# Shaping a minibinder against peptide deformylase

Our target is peptide deformylase from Actinomycetota.

Target sequence: MARLPIRIFGDPVLRSRAAEVTDFDAALARLAEDMLETMRAAEGAGLAANQVGVLKRLFTWEESDEHGALVNPEVVETSEETQDGDEGCLSFPGLFYPTERPFRARVRGRDVHGDEMEYTVEELRARIFLHELDHLNGILFIDHLARHDRKEAMRRIREGELEQPRRPAADDEPPAA

Starting minibinder: VTVTLTRRDGREVEVEVPAELAADVDERTRRRARRRDRAELEAVARRLRRHSPSLASRFAYDYGLPVAI

Every structure and every change in binding here is predicted, not measured.

## The binder's third helix

We begin with R58→Y/Y61→L, under which binding is predicted to be impaired. In the binder's third helix, R58 forms salt bridges with target E63 and E123, while Y61 hydrogen-bonds to target Q83 and leans against E123 and L124. The mutations remove a complementary charge and a hydroxyl, and the candidate cannot be placed reliably. Either loss could matter.

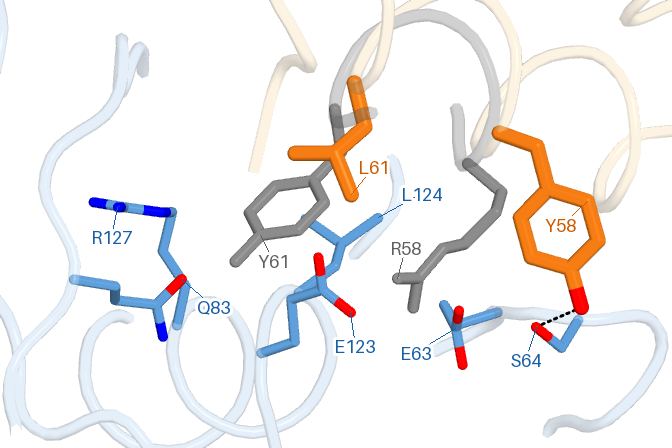
R58→Y/Y61→L near target E63, Q83, E123 and L124, with old side chains gray, new ones orange and target residues blue. Here and below, any dashes link polar atoms that lie close in one sampled model; a bond that most other predictions lack is treated as absent in the text.

Next, the R7→F/R58→L/G64→S candidate seems, in the prediction, to bind less strongly than the best design so far, still our starting sequence. R7, on the binder's first strand, rests against target E123; loop residue G64 has no lasting contact. The new arrangement is uncertain, but trading arginines for hydrophobic residues plausibly suits this acidic patch poorly.

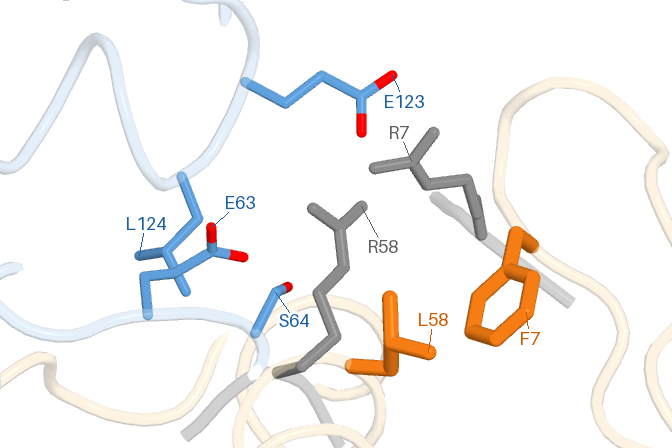
R7→F and R58→L beside target E63, E123 and L124.

## The tail and the target's pocket

For P66→I/I69→T, the predicted call is worse. In the binder's tail, P66 touches target F96. The terminal I69 nestles among target E87, R127, I128 and H131, its backbone hydrogen-bonded to G88 and L90. No dependable complex emerges. Threonine may be too polar for this pocket, though losing proline's stiffness could also contribute.

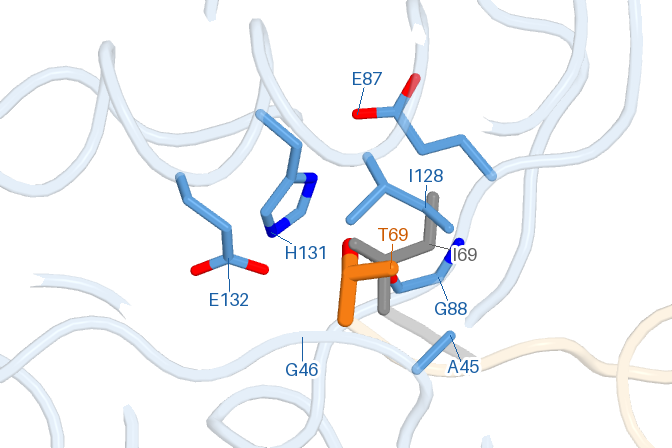
I69→T among target E87, G88, I128 and H131.

The S52→K/I69→K candidate probably binds less strongly, by the prediction. Binder loop residue S52 gives up the hydroxyl that bonds to target D65, and position 69 brings a positive charge toward target I128 and R127. We cannot tell where the lysines settle, but burying a charge is usually costly.

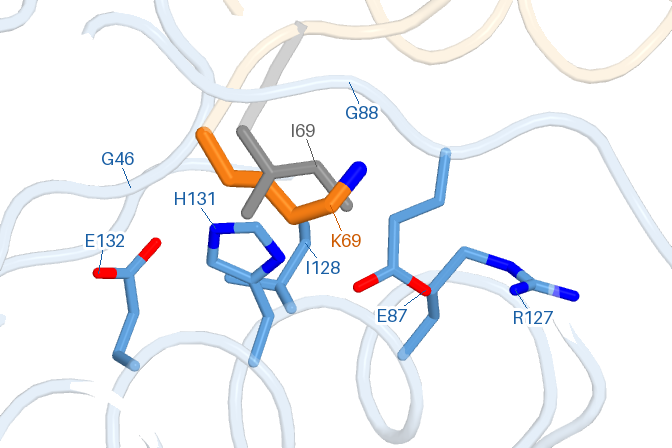
I69→K near target E87, R127, I128 and H131.

Were the binder to take on Y61→F/I69→E, the expected result would be a loss of binding. Phenylalanine keeps the ring but cannot hydrogen-bond to target Q83. Glutamate replaces a hydrophobic side chain near target E87 and E132, which may repel it. The placement is again unreliable, and the two effects cannot be separated.

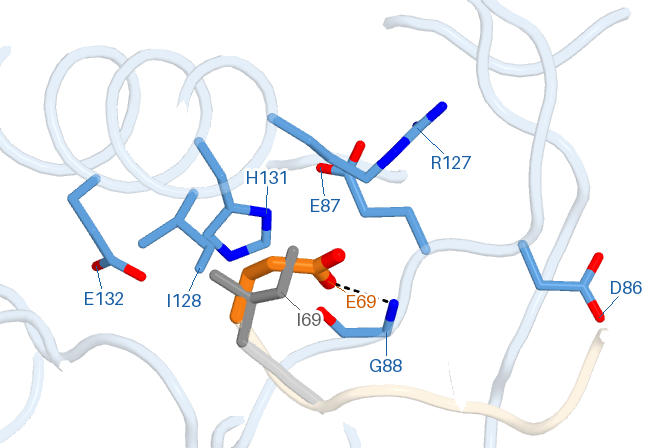
I69→E near target E87, R127, I128 and E132.

## The acidic edge

If you make R8→N/S54→D/Y61→H, predicted binding goes down. Binder loop residue R8 hydrogen-bonds to the backbone of target D84. S54, in the third helix, fits against target E63 and S64 and bonds to both the backbone and side chain of D65. The model leaves this complex unresolved. Aspartate among those acids is one suspect, although shortening R8 and altering the Y61 ring could hurt too.

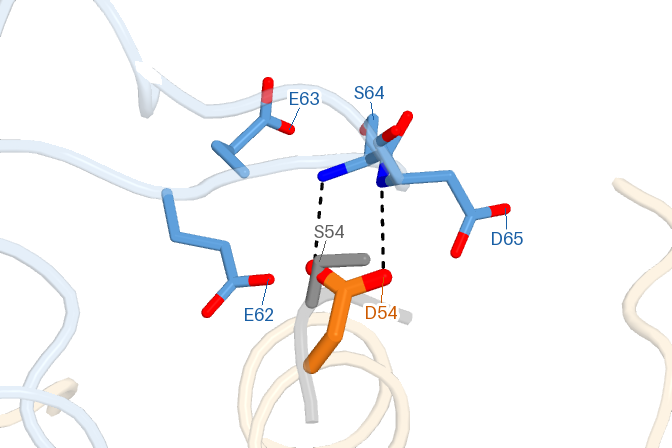
S54→D beside target E62, E63, S64 and D65.

## The pocket and the helix beside it

Under V25→I/S57→F/I69→M, binding is predicted to be improved. Position 25, in the binder's first helix, has no steady contact either way. In the third helix, S57 only grazes target L124, whereas F57 lies across target E43, G44 and A45. M69 keeps isoleucine's pocket contacts and adds a hydrogen bond from its backbone to target H131. An unfavorable approach between binder D9 and target E123 also disappears.

Methionine's flexibility may let the tail seat better, but no mutation is tested alone. We carry all three forward.

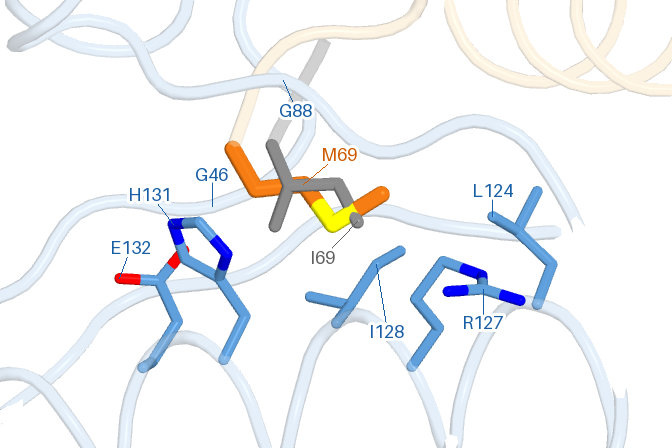
I69→M among target G88, L124, R127, I128 and H131.

It seems from the modelling that R58→H/Y61→F binds far less strongly than the best design so far. R58 now touches target L124 alongside its salt bridges, and Y61 hydrogen-bonds to target R127 as well as Q83. Histidine is shorter and mostly neutral, and phenylalanine lacks the hydroxyl. The candidate has no trustworthy placement, consistent with these polar links helping to anchor the helix.

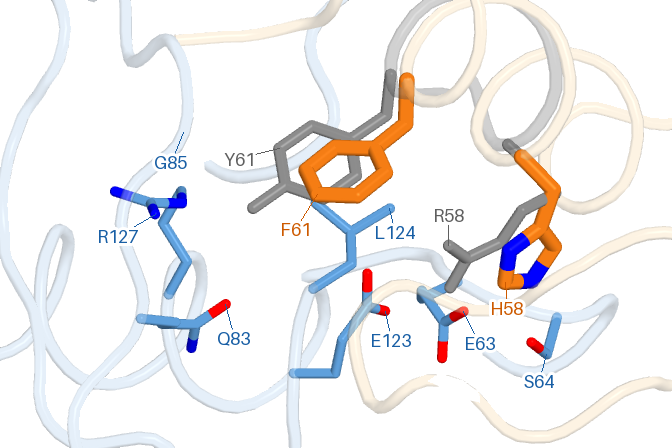
R58→H/Y61→F, laid onto the earlier design's pose, near target E63, Q83, E123 and R127.

For R50→I/S54→R, the computed call is much worse. R50, in the binder's second helix, holds no regular contact, while S54 sits snugly against target E63, S64 and the D65 backbone. Arginine offers these acids the opposite charge, yet no convincing complex forms. Since the aspartate candidate also loses, small size may count for more than charge at 54, though both come with other mutations.

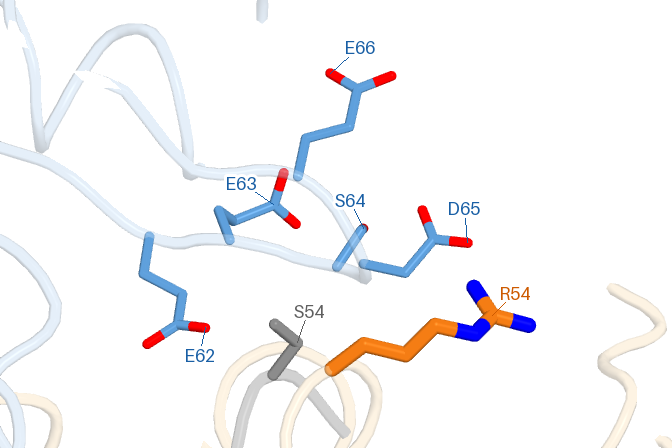
S54→R alongside target E63, S64, D65 and E66.

## The loop around target F96

The A33→G/P66→Y candidate probably binds more strongly, according to the model. Binder loop position 33 makes no lasting contact in either form. Where P66 touches only target F96, Y66 spreads over G94, L95 and F96 and hydrogen-bonds to the backbone of C89. A broad ring with a polar tip seems well matched to this loop, although glycine's contribution is unknown.

Elsewhere, binder F57 exchanges target E43 for L124, Y61 reaches target G85, and R11 loses a salt bridge to target E122. We keep both mutations.

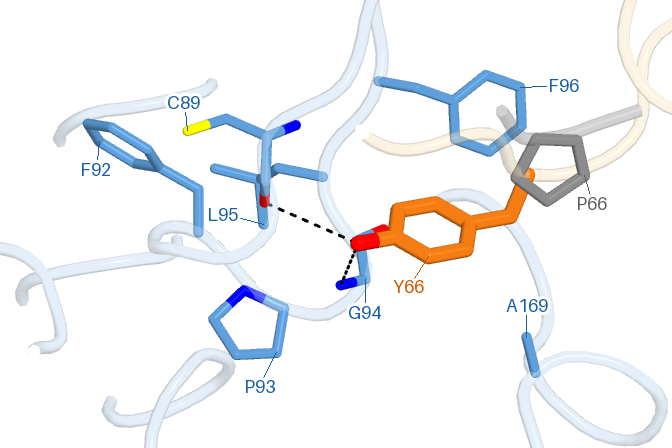
P66→Y beside target C89, G94, L95 and F96.

## The second helix and the target-facing charges

With A39→V/R58→E, the expected result would be a large loss of binding. Position 39, in the binder's second helix, stays out of steady contact. E58 loses arginine's hold on target E63, E123 and L124, and the binder shifts. Its R49 leaves target E43 for D86, and S52 lets go of target D65. New contacts from binder F57 and A60 to target G94 and F96 evidently do not compensate. Repulsion from the target's glutamates is the likely explanation.

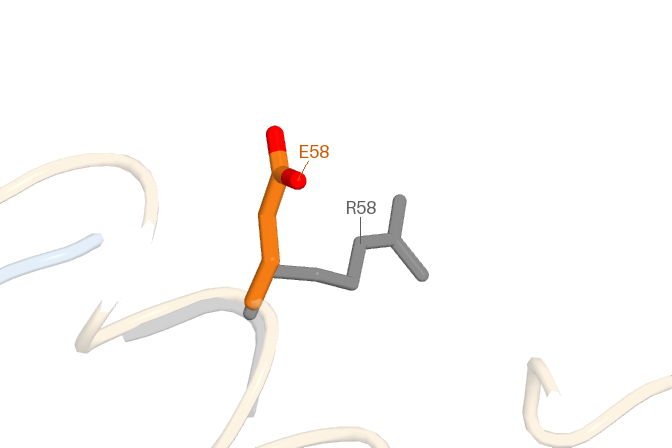
R58→E, with the old binder laid onto the new pose and no target residue close enough to be drawn.

Make A39→I/E42→N/L65→E, and predicted binding drops sharply. A39 and E42, in the binder's second helix, have no persistent target contacts, and loop residue L65 only brushes target F96. The complex becomes uncertain, and those contacts do not explain why. The mutations might disturb the binder's own fold.

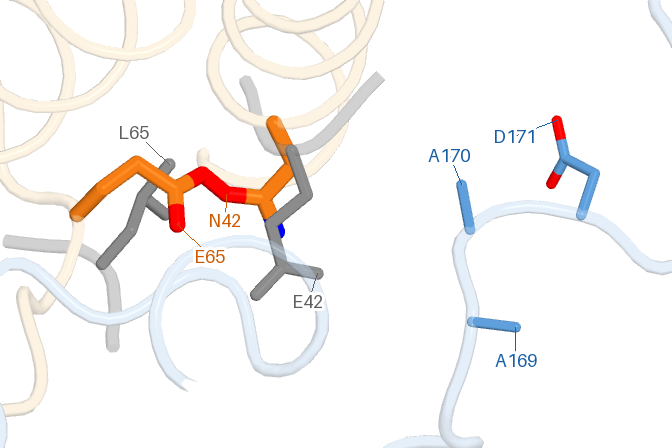
E42→N and L65→E, with target A169, A170 and D171.

## Where the third helix and tail meet the target

Binding under R58→L/Y66→Q/A68→L is predicted to be severely impaired. Leucine cannot preserve the salt bridges at 58, and glutamine removes the ring covering target G94 through F96. Binder A68 tucks against target C89 and L90, its backbone bonded to A45, so leucine may crowd that spot. With no reliable structure, we cannot apportion the loss.

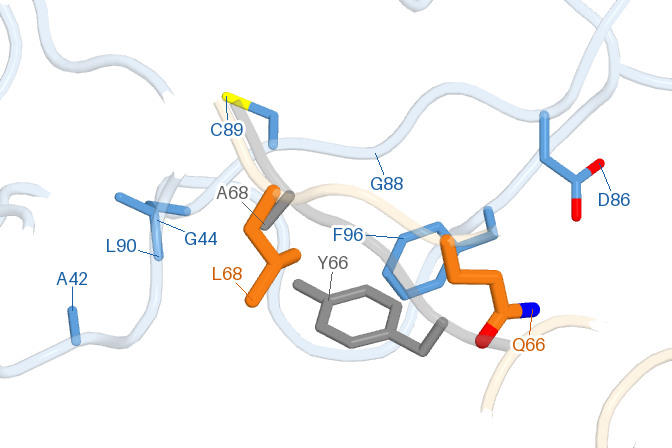
Y66→Q and A68→L near target G44, C89, L90 and F96.

The T29→I/F57→S candidate appears, in the prediction, to bind more strongly than the best design so far. Position 29, in the binder's first helix, has no steady target contact before or after. Restoring serine at 57 gives up phenylalanine's contacts with target A45 and L124, while binder Y66 gains a contact with target G88.

These contacts do not clearly explain the gain. They do suggest that F57 is dispensable here, even though it arrives in an improved candidate. Both mutations stay.

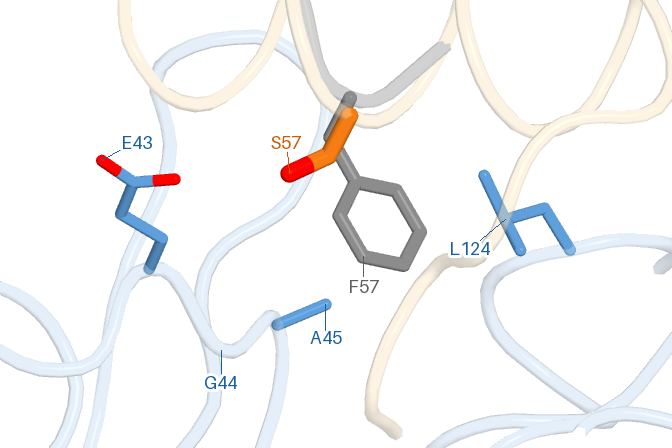
F57→S near target E43, G44, A45 and L124.

## The contact with target E43

For E42→D/R49→N, the predicted call is much worse. Both sit in the binder's second helix, where E42 has no regular target partner but R49 lies against target E43 and forms a salt bridge with it. Asparagine has neither that reach nor that charge, which may be why the model cannot seat the binder securely. Aspartate could also weaken the helix.

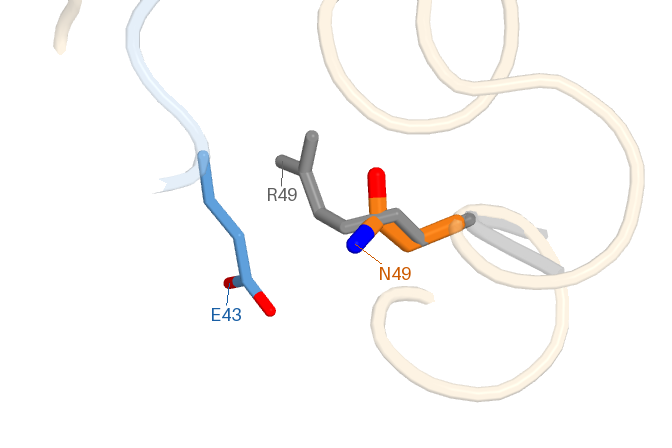
R49→N, laid onto the earlier design's pose, beside target E43.

## The pocket and the acidic patch

The R50→Q/M69→Q candidate probably binds far less strongly, by the calculation. Binder position 50 still has no steady partner. M69 contacts target E87, L124, R127, I128 and H131, with backbone bonds to G46 and G88. Q69 keeps I128 and H131 and reaches E132, but the binder moves: its backbone bonds switch to target Q51 and L90, and Y61 leaves target G85. Glutamine is about methionine's size, so its polarity is the likelier problem.

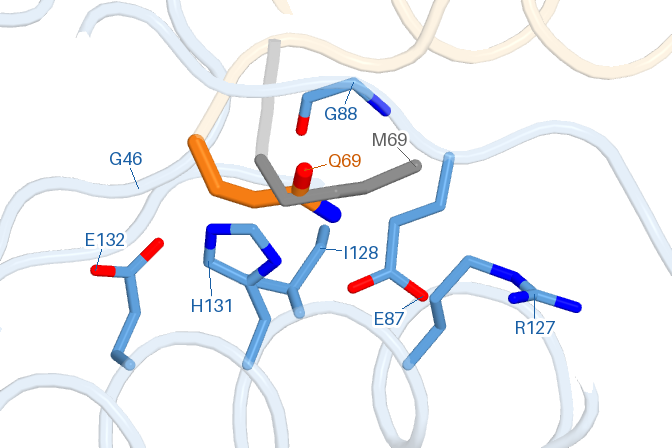
M69→Q among target G46, G88, R127, I128, H131 and E132.

Were the binder to adopt R50→W/R58→V, we would expect a large loss of binding. Tryptophan adds bulk at a position without a lasting contact. Valine is a poor helix former and cannot pair with target E63 or E123. The placement is doubtful, and the loss fits every other candidate that replaces R58.

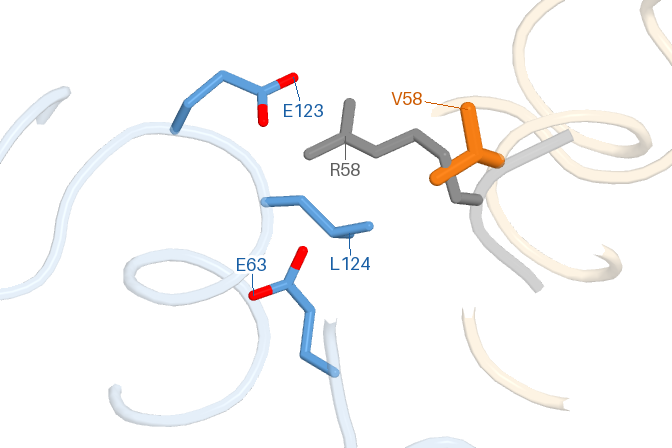
R58→V, laid onto the earlier design's pose, near target E63, E123 and L124.

## The whole interface

The best design overall carries V25→I/T29→I/A33→G/P66→Y/I69→M, with position 57 back at serine. It is predicted to bind far better than the start, and its interface is modelled with confidence.

Final sequence: VTVTLTRRDGREVEVEVPAELAADIDERIRRRGRRRDRAELEAVARRLRRHSPSLASRFAYDYGLYVAM

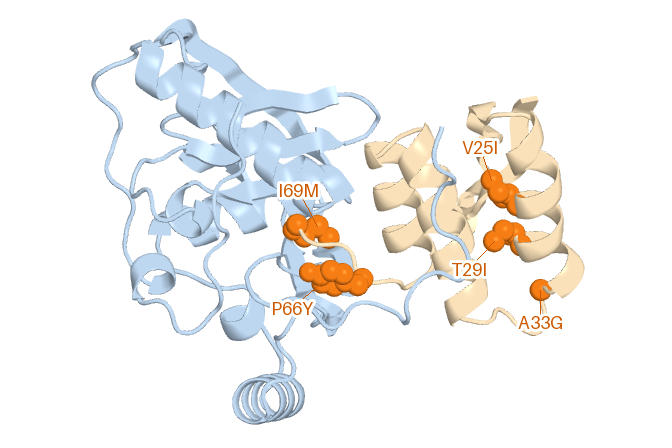
The whole final complex, target pale blue and binder pale orange, with side chains that differ from the start as orange spheres.

So what does this target want? Because mutations always come in groups, our answers are inferences. The predictions favor a tail whose backbone, at binder positions 67 to 69, hydrogen-bonds to target A45, G46 and G88. They favor flexible, hydrophobic methionine at 69 against target L124, R127, I128 and H131, a small residue at 68, and tyrosine at 66, covering target G94 through F96 and bonding to C89.

Along the binder's helices, they favor arginine at 58 for target E63 and E123, arginine at 49 for target E43, and tyrosine at 61, whose ring and hydroxyl meet target L124 and R127. Small serines at 52 and 54 suit target D65, and position 57 needs no large ring.

The predictions discourage polar or charged side chains at 69, acid or bulk at 54, and replacing Y61 or either anchoring arginine. Above all, every candidate that gives up R58 is predicted to bind less well.